Student: The target is a metalloregulator ArsR/SmtB family transcription factor from Shewanella.

Target sequence: MKPTTAQAQQQRLNNRVAVLKALAHPTRLWLVEQLEQQERCVCELTDGVDADISTVSKHLSLLRQAGIVTSRREGKQIYYRLETPCLLGMLTCIETALETKTPGCCGN

Starting minibinder: GFEDLVRRYAEAQARQFFGDDPEVNDQTVRDIAEHGYMHALMEGEGTGDRRALRRWFRELARRAARANPRAYRAFMRVVNQ

Backbone model:
């Protein structure tokens, strides 16, 4: 069973939307940033967020299901690492764009 | 065994607590339960993993007990071994 060209294009758009939706939350953006330099355990990530471990676990699961992070169990800890470090470049691009939108909205 | 029963109960509790969240699916529930289970084991390190685990699951069970007394009773049978 082979998808049509239109069906394949729709699937690609749906996949990109899923990644963007996973990133569209301040806590999830923060979690991704904490994983830039090294993997971290769930306890470390929870300590840095003003939320309980169940809420942080929800956010990490959403990121993992979107393919943004991956996890591994080591002993009694679960570690997360960034699977797609290129997404940090996207966040930087957004920040750069926001800096160029100073007061005075029109044109260049 | 015991870990399997506790994990399944933790999943039921997570579903009870987060089940109305449209972003949450079955895998999300499993991940929440697994993270909480492992966290409770870590906190119990050196003093008794089962004691810390019972505190964490008792906390979750307490939140859900009003809505699901049958699940609470089943959980307490497992935890109180």
């Amino acid at each position: 069973m082979k998808p049509t060209t239109a069906q394949a294009q729709q699937q690609r758009l749906n996949n990109r939307v899923a990644v963007l939706k996973a990133l569209a939350h301040p806590t999830r953006l923060w979690l991704v940033e904490q994983l830039e330099q090294q993997e971290r355990c769930v306890c470390e990530l929870t300590d840095g967020v003003d939320a309980d471990i169940s809420t942080v676990s929800k956010h990490l699961s959403l990121l993992r299901q979107a393919g943004i992070v991956t996890s591994r169990r080591e002993g009694k800890q679960i570690y997360y690492r960034l699977e797609t470090p290129c997404l940090l470049g996207m966040l930087t691009c957004i920040e750069t764009a926001l800096e160029t939108k100073t007061p005075g909205c029109c044109g260049n | 065994g015991f870990e399997d029963l506790v994990r399944r109960y933790a999943e039921a509790q997570a579903r009870q607590f987060f089940g109305d969240d449209p972003e949450v699916n079955d895998q999300t529930v499993r991940d929440i339960a697994e993270h909480g289970y492992m966290h409770a084991l870590m906190e119990g390190e050196g003093t008794g993993d089962r004691r810390a685990l019972r505190r964490w699951f008792r906390e979750l069970a307490r939140r859900a007990a009003r809505a699901n007394p049958r699940a609470y009773r089943a959980f307490m049978r497992v935890v109180n071994q």

Tutor: All structures and binding outcomes here are computed predictions, not measurements.

Student: What do the binder substitutions N25M and E34D do?

Tutor: Predicted binding is weaker than for the starting design. Loop residue 25 loses its polar amide, and the acid at 34, in helix 2, gets shorter. Neither design has a reliable placement on the target, so contacts cannot explain the loss.

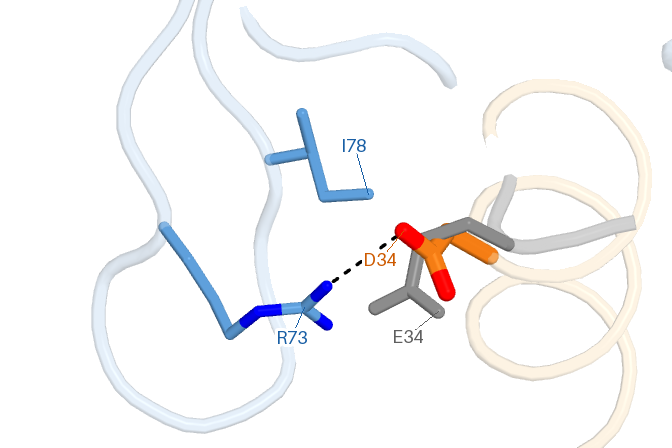
E34D is shown with the old side chain gray, the new one orange, and target Arg73 and Ile78 blue. Only one of the repeated predictions is pictured each time, with dashes for its possible hydrogen bonds; some don't hold up in repeat predictions, and the text doesn't count them.

Student: Back on the starting design, what about T28S with H35I?

Tutor: Predicted affinity decreases. Helix 2 loses a methyl group at 28 and a hydrogen-bonding ring at 35. With the binding geometry uncertain, either could be responsible.

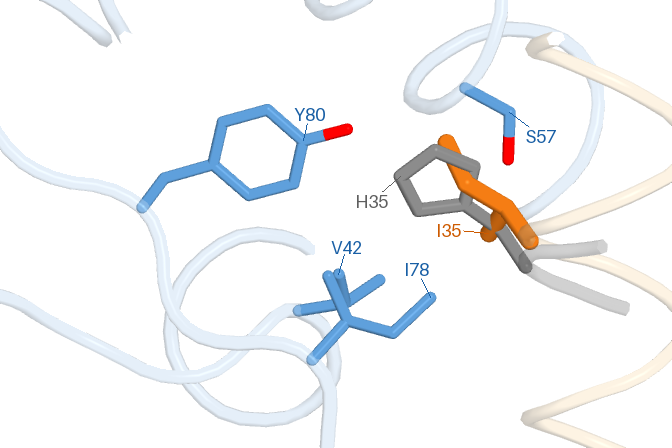
H35I is shown with target Val42, Ser57, Ile78 and Tyr80.

Student: And T28L with I32K?

Tutor: That pair is expected to hurt. On helix 2, a small polar residue turns hydrophobic and a hydrophobic one turns positive, but no dependable pose shows what they meet.

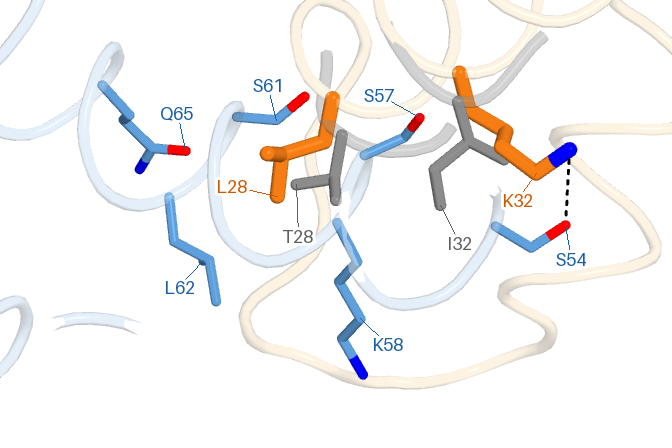
T28L and I32K appear with target Ser54, Ser57, Lys58 and Ser61.

Student: How does the D31A, I32M mutant fare?

Tutor: Its predicted binding is weaker. Helix 2 gives up a negative charge and trades branched isoleucine for flexible methionine. Its contacts remain uncertain.

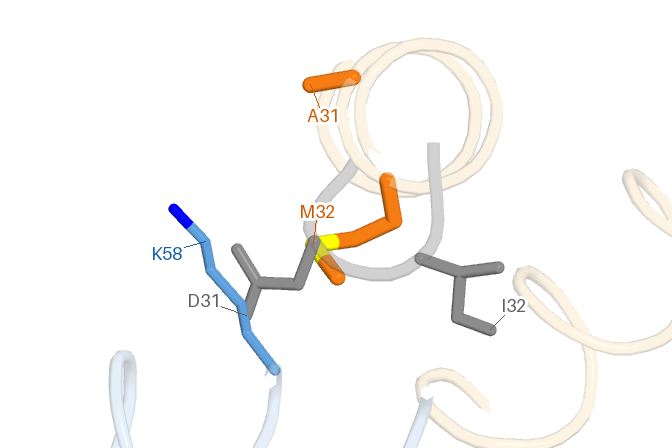
D31A and I32M appear with target Lys58, the old binder laid onto the new pose.

Student: What about N25D with M42I?

Tutor: Predicted affinity falls. The loop amide becomes an acid, and position 42 in helix 2 becomes shorter and branched. The modelled complex is too doubtful to supply a reason.

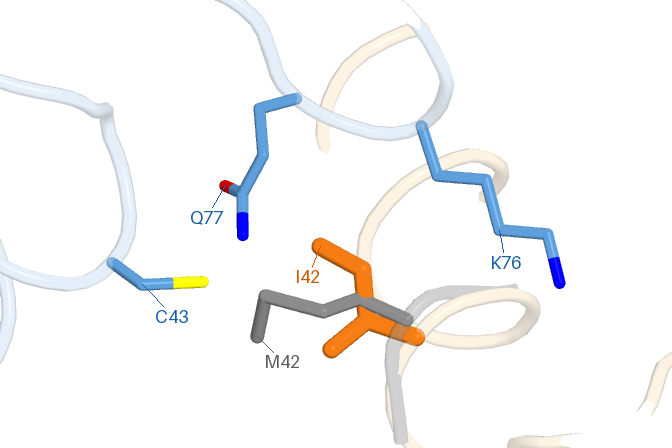
M42I is shown with target Cys43, Lys76 and Gln77.

Student: And F18N with D31N?

Tutor: These are expected to hurt. Helix 1 loses an aromatic ring and helix 2 a charge. Such changes could affect either the fold or the interface, and no trustworthy pose settles which.

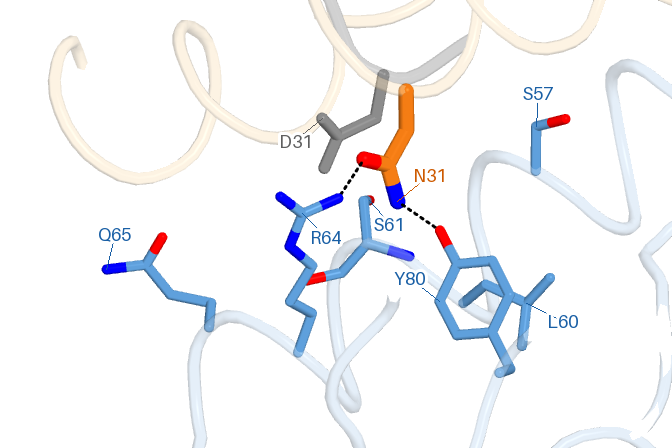
D31N is shown with target Ser57, Ser61, Arg64 and Gln65.

Student: What happens with D31L and E34G?

Tutor: Predicted binding weakens. Two acids leave helix 2, and glycine tends to destabilize helices. Either might contribute, though there are no reliable contacts to check.

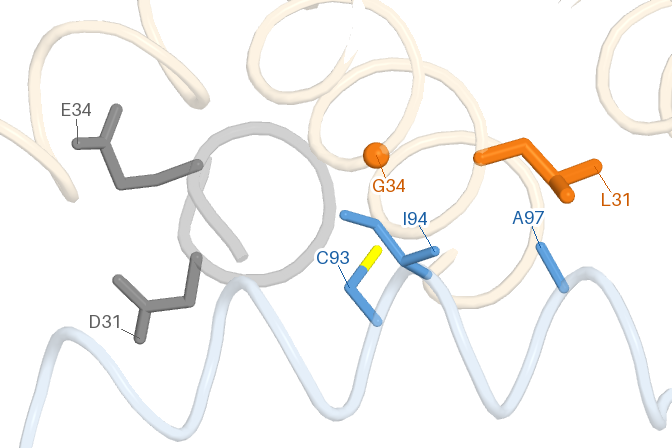
D31L and E34G appear with target Cys93, Ile94 and Ala97, the old binder laid onto the new pose.

Student: How about L41I with M42V?

Tutor: Predicted affinity is about the same, so the starting design stays. Both helix 2 positions remain hydrophobic, and the binder's placement is still unresolved.

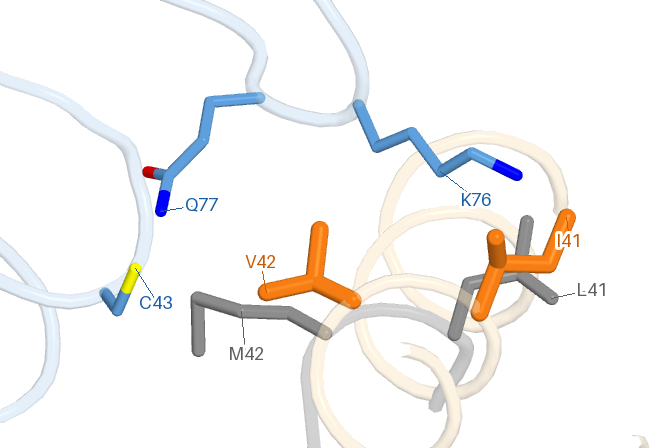
L41I and M42V are shown with target Cys43, Lys76 and Gln77.

Student: And N25Q with I32S?

Tutor: This mutant is predicted to bind more weakly. The loop amide reaches farther, while position 32 swaps hydrophobic bulk for a small hydroxyl. Where either sits on the target is unclear.

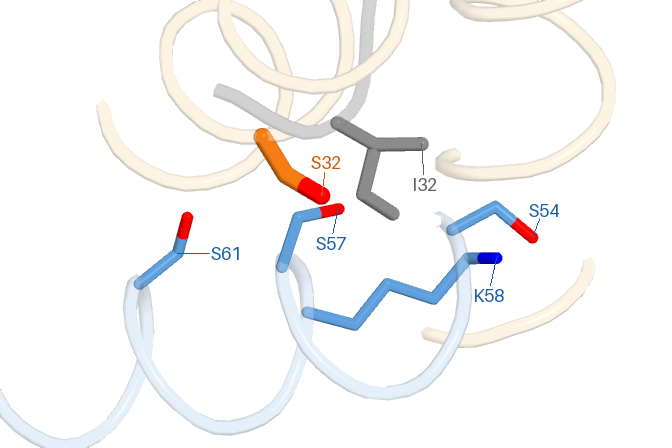
I32S is shown with target Ser54, Ser57, Lys58 and Ser61.

Student: What do D31Q and H35Y do?

Tutor: They lower predicted affinity. One turn apart on helix 2, an acid becomes neutral and a ring grows larger. Again, the pose is too uncertain to interpret.

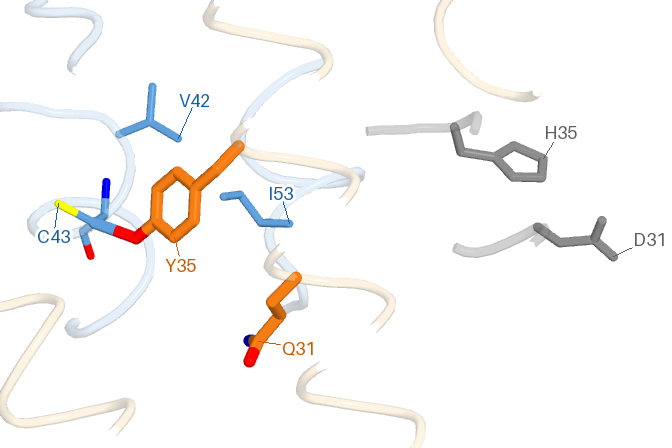
D31Q and H35Y appear with target Val42, Cys43 and Ile53, the old binder laid onto the new pose.

Student: What about T28Y with M38D?

Tutor: The pair is expected to hurt. Helix 2 gains a bulky ring at 28 and a charge in place of hydrophobic Met38, with no settled contacts to explain the result.

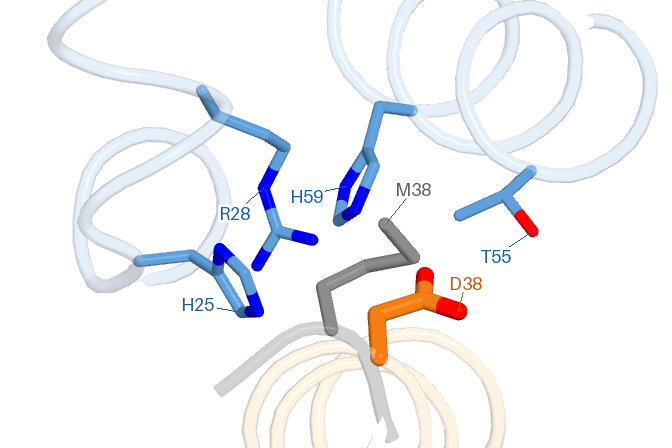
M38D appears with target His25, Arg28, Thr55 and His59, the old binder laid onto the new pose.

Student: And E23F with L41Y?

Tutor: Predicted binding is weaker. Aromatic rings replace a loop acid and a helix 2 leucine without yielding a credible pose. The start remains the best design so far.

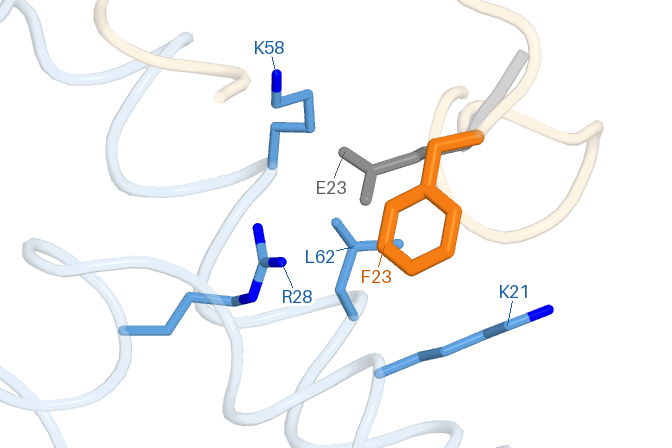
E23F is shown with target Lys21, Arg28, Lys58 and Leu62.

Student: How does M38L with A64H fare?

Tutor: Predicted affinity increases, making this the best design so far, and the binder now has a well-defined pose. Its Leu38, in helix 2, rests against target Arg73, Lys76 and Ile78. Leucine plausibly suits that patch because arginine and lysine offer hydrocarbon stems beside the isoleucine. Binder His64, in helix 3, makes no lasting target contact, but the substitutions come together, so leucine alone cannot take the credit. Both carry forward.

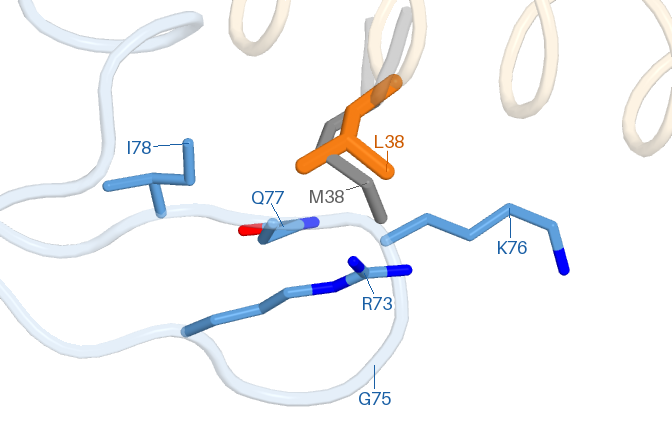
M38L is shown with target Arg73, Lys76, Gln77 and Ile78.

Student: On that design, what do E34R and L41P do?

Tutor: Predicted binding is far weaker, and neither is kept. Beforehand, binder Glu34 forms a salt bridge with target Arg73 and touches Ile78, while binder Leu41 leans on target Lys76. Afterward, the binder has no reliable placement. Arginine at 34 may repel target Arg73, and proline, which lacks a backbone amide hydrogen, may distort helix 2.

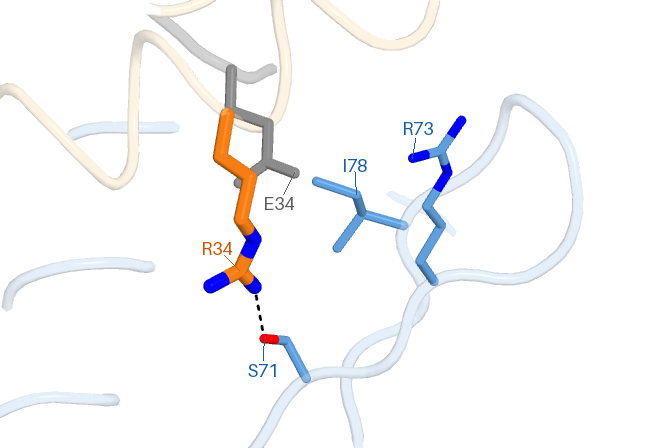
E34R is shown with target Ser71, Arg73 and Ile78.

Student: What about Q13F with Q27N?

Tutor: Predicted binding is much stronger, and both join the best design so far. In helix 1, binder Gln13 has no persistent target contact, whereas Phe13 lies against target Ser54. In helix 2, Gln27 packs against target Gln65, while the shorter Asn27 only grazes target Ser61 and Gln65.

Other contacts change too. Binder Glu23 gives up its salt bridge to target Arg28 and its contact with Leu62, and now packs against target Lys58. Binder Thr28 gains contact with target Ser61, and binder Leu60 with target Asp52. The added ring and shorter amide may let the binder seat more snugly, though their shares cannot be separated.

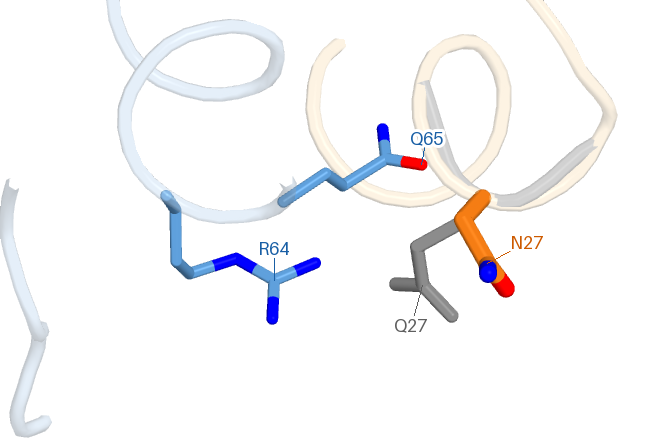
Q27N is shown with target Arg64 and Gln65.

Student: From there, what happens with T28I and I32V?

Tutor: Predicted affinity drops sharply, so both are set aside. Binder Thr28 touches target Lys58 and Ser61 and hydrogen-bonds to Gln65. Isoleucine, lacking the hydroxyl, just packs against target Ser57 and Lys58. Binder Ile32 spans target Ser54, Ser57 and Lys58, but the smaller valine reaches only Ser54.

The pose also shifts. Binder Glu23 gains a hydrogen bond to target Gln65, and binder Asn27 hydrogen-bonds with target Ser57, but binder Asp21 and Glu23 lose their salt bridges to target Lys58. The new bonds apparently fail to make up for the losses.

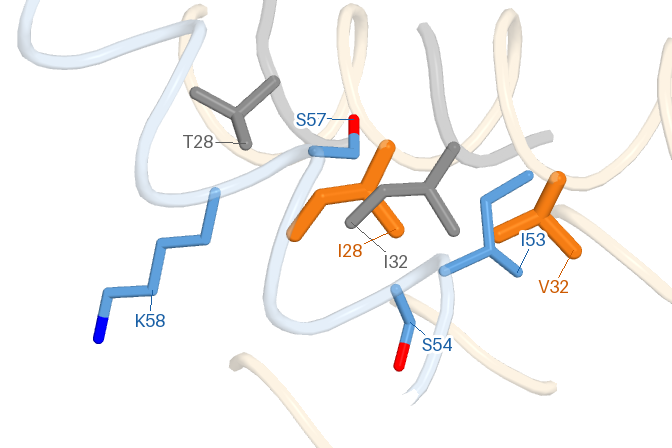
T28I and I32V appear with target Ile53, Ser54, Ser57 and Lys58, the old binder laid onto the new pose.

Student: And D21E with D31K?

Tutor: These are expected to hurt badly and are not kept. In the best design so far, the binder's loop residue Asp21 pairs with target Lys58, while its Asp31 packs and hydrogen-bonds with target Ser61 and forms a salt bridge with Arg64. The mutant has no dependable pose. Lysine at 31 probably repels target Arg64, although the longer acid at 21 could also fit poorly.

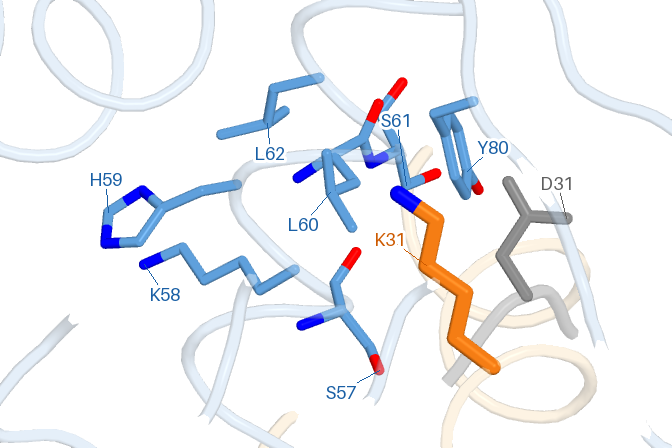
D31K appears with target Ser57, Lys58, Ser61 and Tyr80, the mutant laid onto the earlier design's pose.

Student: What do F18Y and N27H do?

Tutor: Predicted affinity is essentially unchanged, and neither carries forward. Binder Tyr18 keeps phenylalanine's packing against target Ser54 and Lys58 and adds a hydrogen bond to Ser54. Binder His27, like asparagine, only skims target Ser61 and Gln65, and also brushes Arg64. The extra hydrogen bond may bring little because it replaces bonds to water.

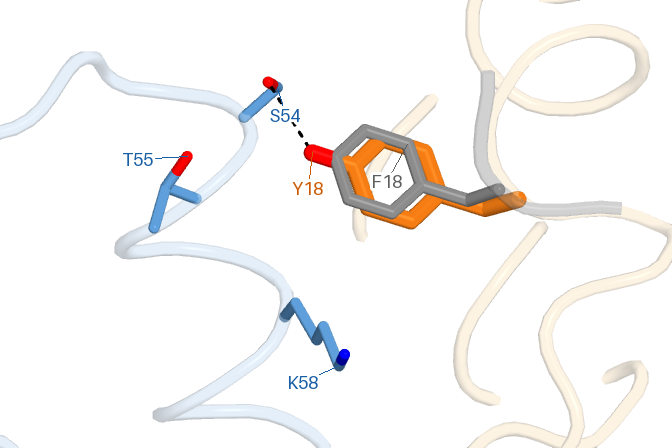
F18Y is shown with target Ser54, Thr55 and Lys58.

Student: Which design is best overall?

Tutor: The one carrying Q13F, Q27N, M38L and A64H, whose predicted binding is far stronger than the start's.

Its sequence is: GFEDLVRRYAEAFARQFFGDDPEVNDNTVRDIAEHGYLHALMEGEGTGDRRALRRWFRELARRHARANPRAYRAFMRVVNQ

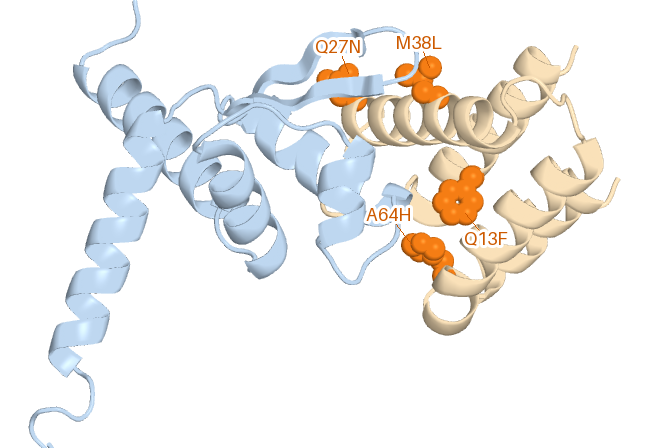
The whole final complex shows the target in pale blue and the binder in pale orange, with side chains that differ from the start as orange spheres.

Student: So what does this target want from a binder?

Tutor: The predictions favor hydrophobic packing along the target helix bearing Ser54, Ser57 and Lys58, supplied by binder Phe13, Phe18 and Ile32. Around it they favor acids facing positive charges: binder Asp21 and Glu23 at target Lys58, and binder Asp31 at target Arg64. Small polar side chains, binder Asn25 and Thr28, hydrogen-bond to target Gln65.

Along the target's strands and the loop between them, binder His35 hydrogen-bonds to target Tyr80, while the binder's hydrophobic Leu38, Leu41 and Met42 gather around target Lys76. Binder His39 and Trp56 cover target Ile53, and in this design binder His64 hydrogen-bonds to target Asp52 and Ser54.

The predictions disfavor positive charge at binder positions 31 and 34, and proline or glycine in helix 2. Every mutant that replaces binder Asn25, Thr28, Asp31, Ile32 or His35 has weaker predicted binding, even when the change is conservative. Because the substitutions all come in pairs, these preferences for individual positions remain inferences.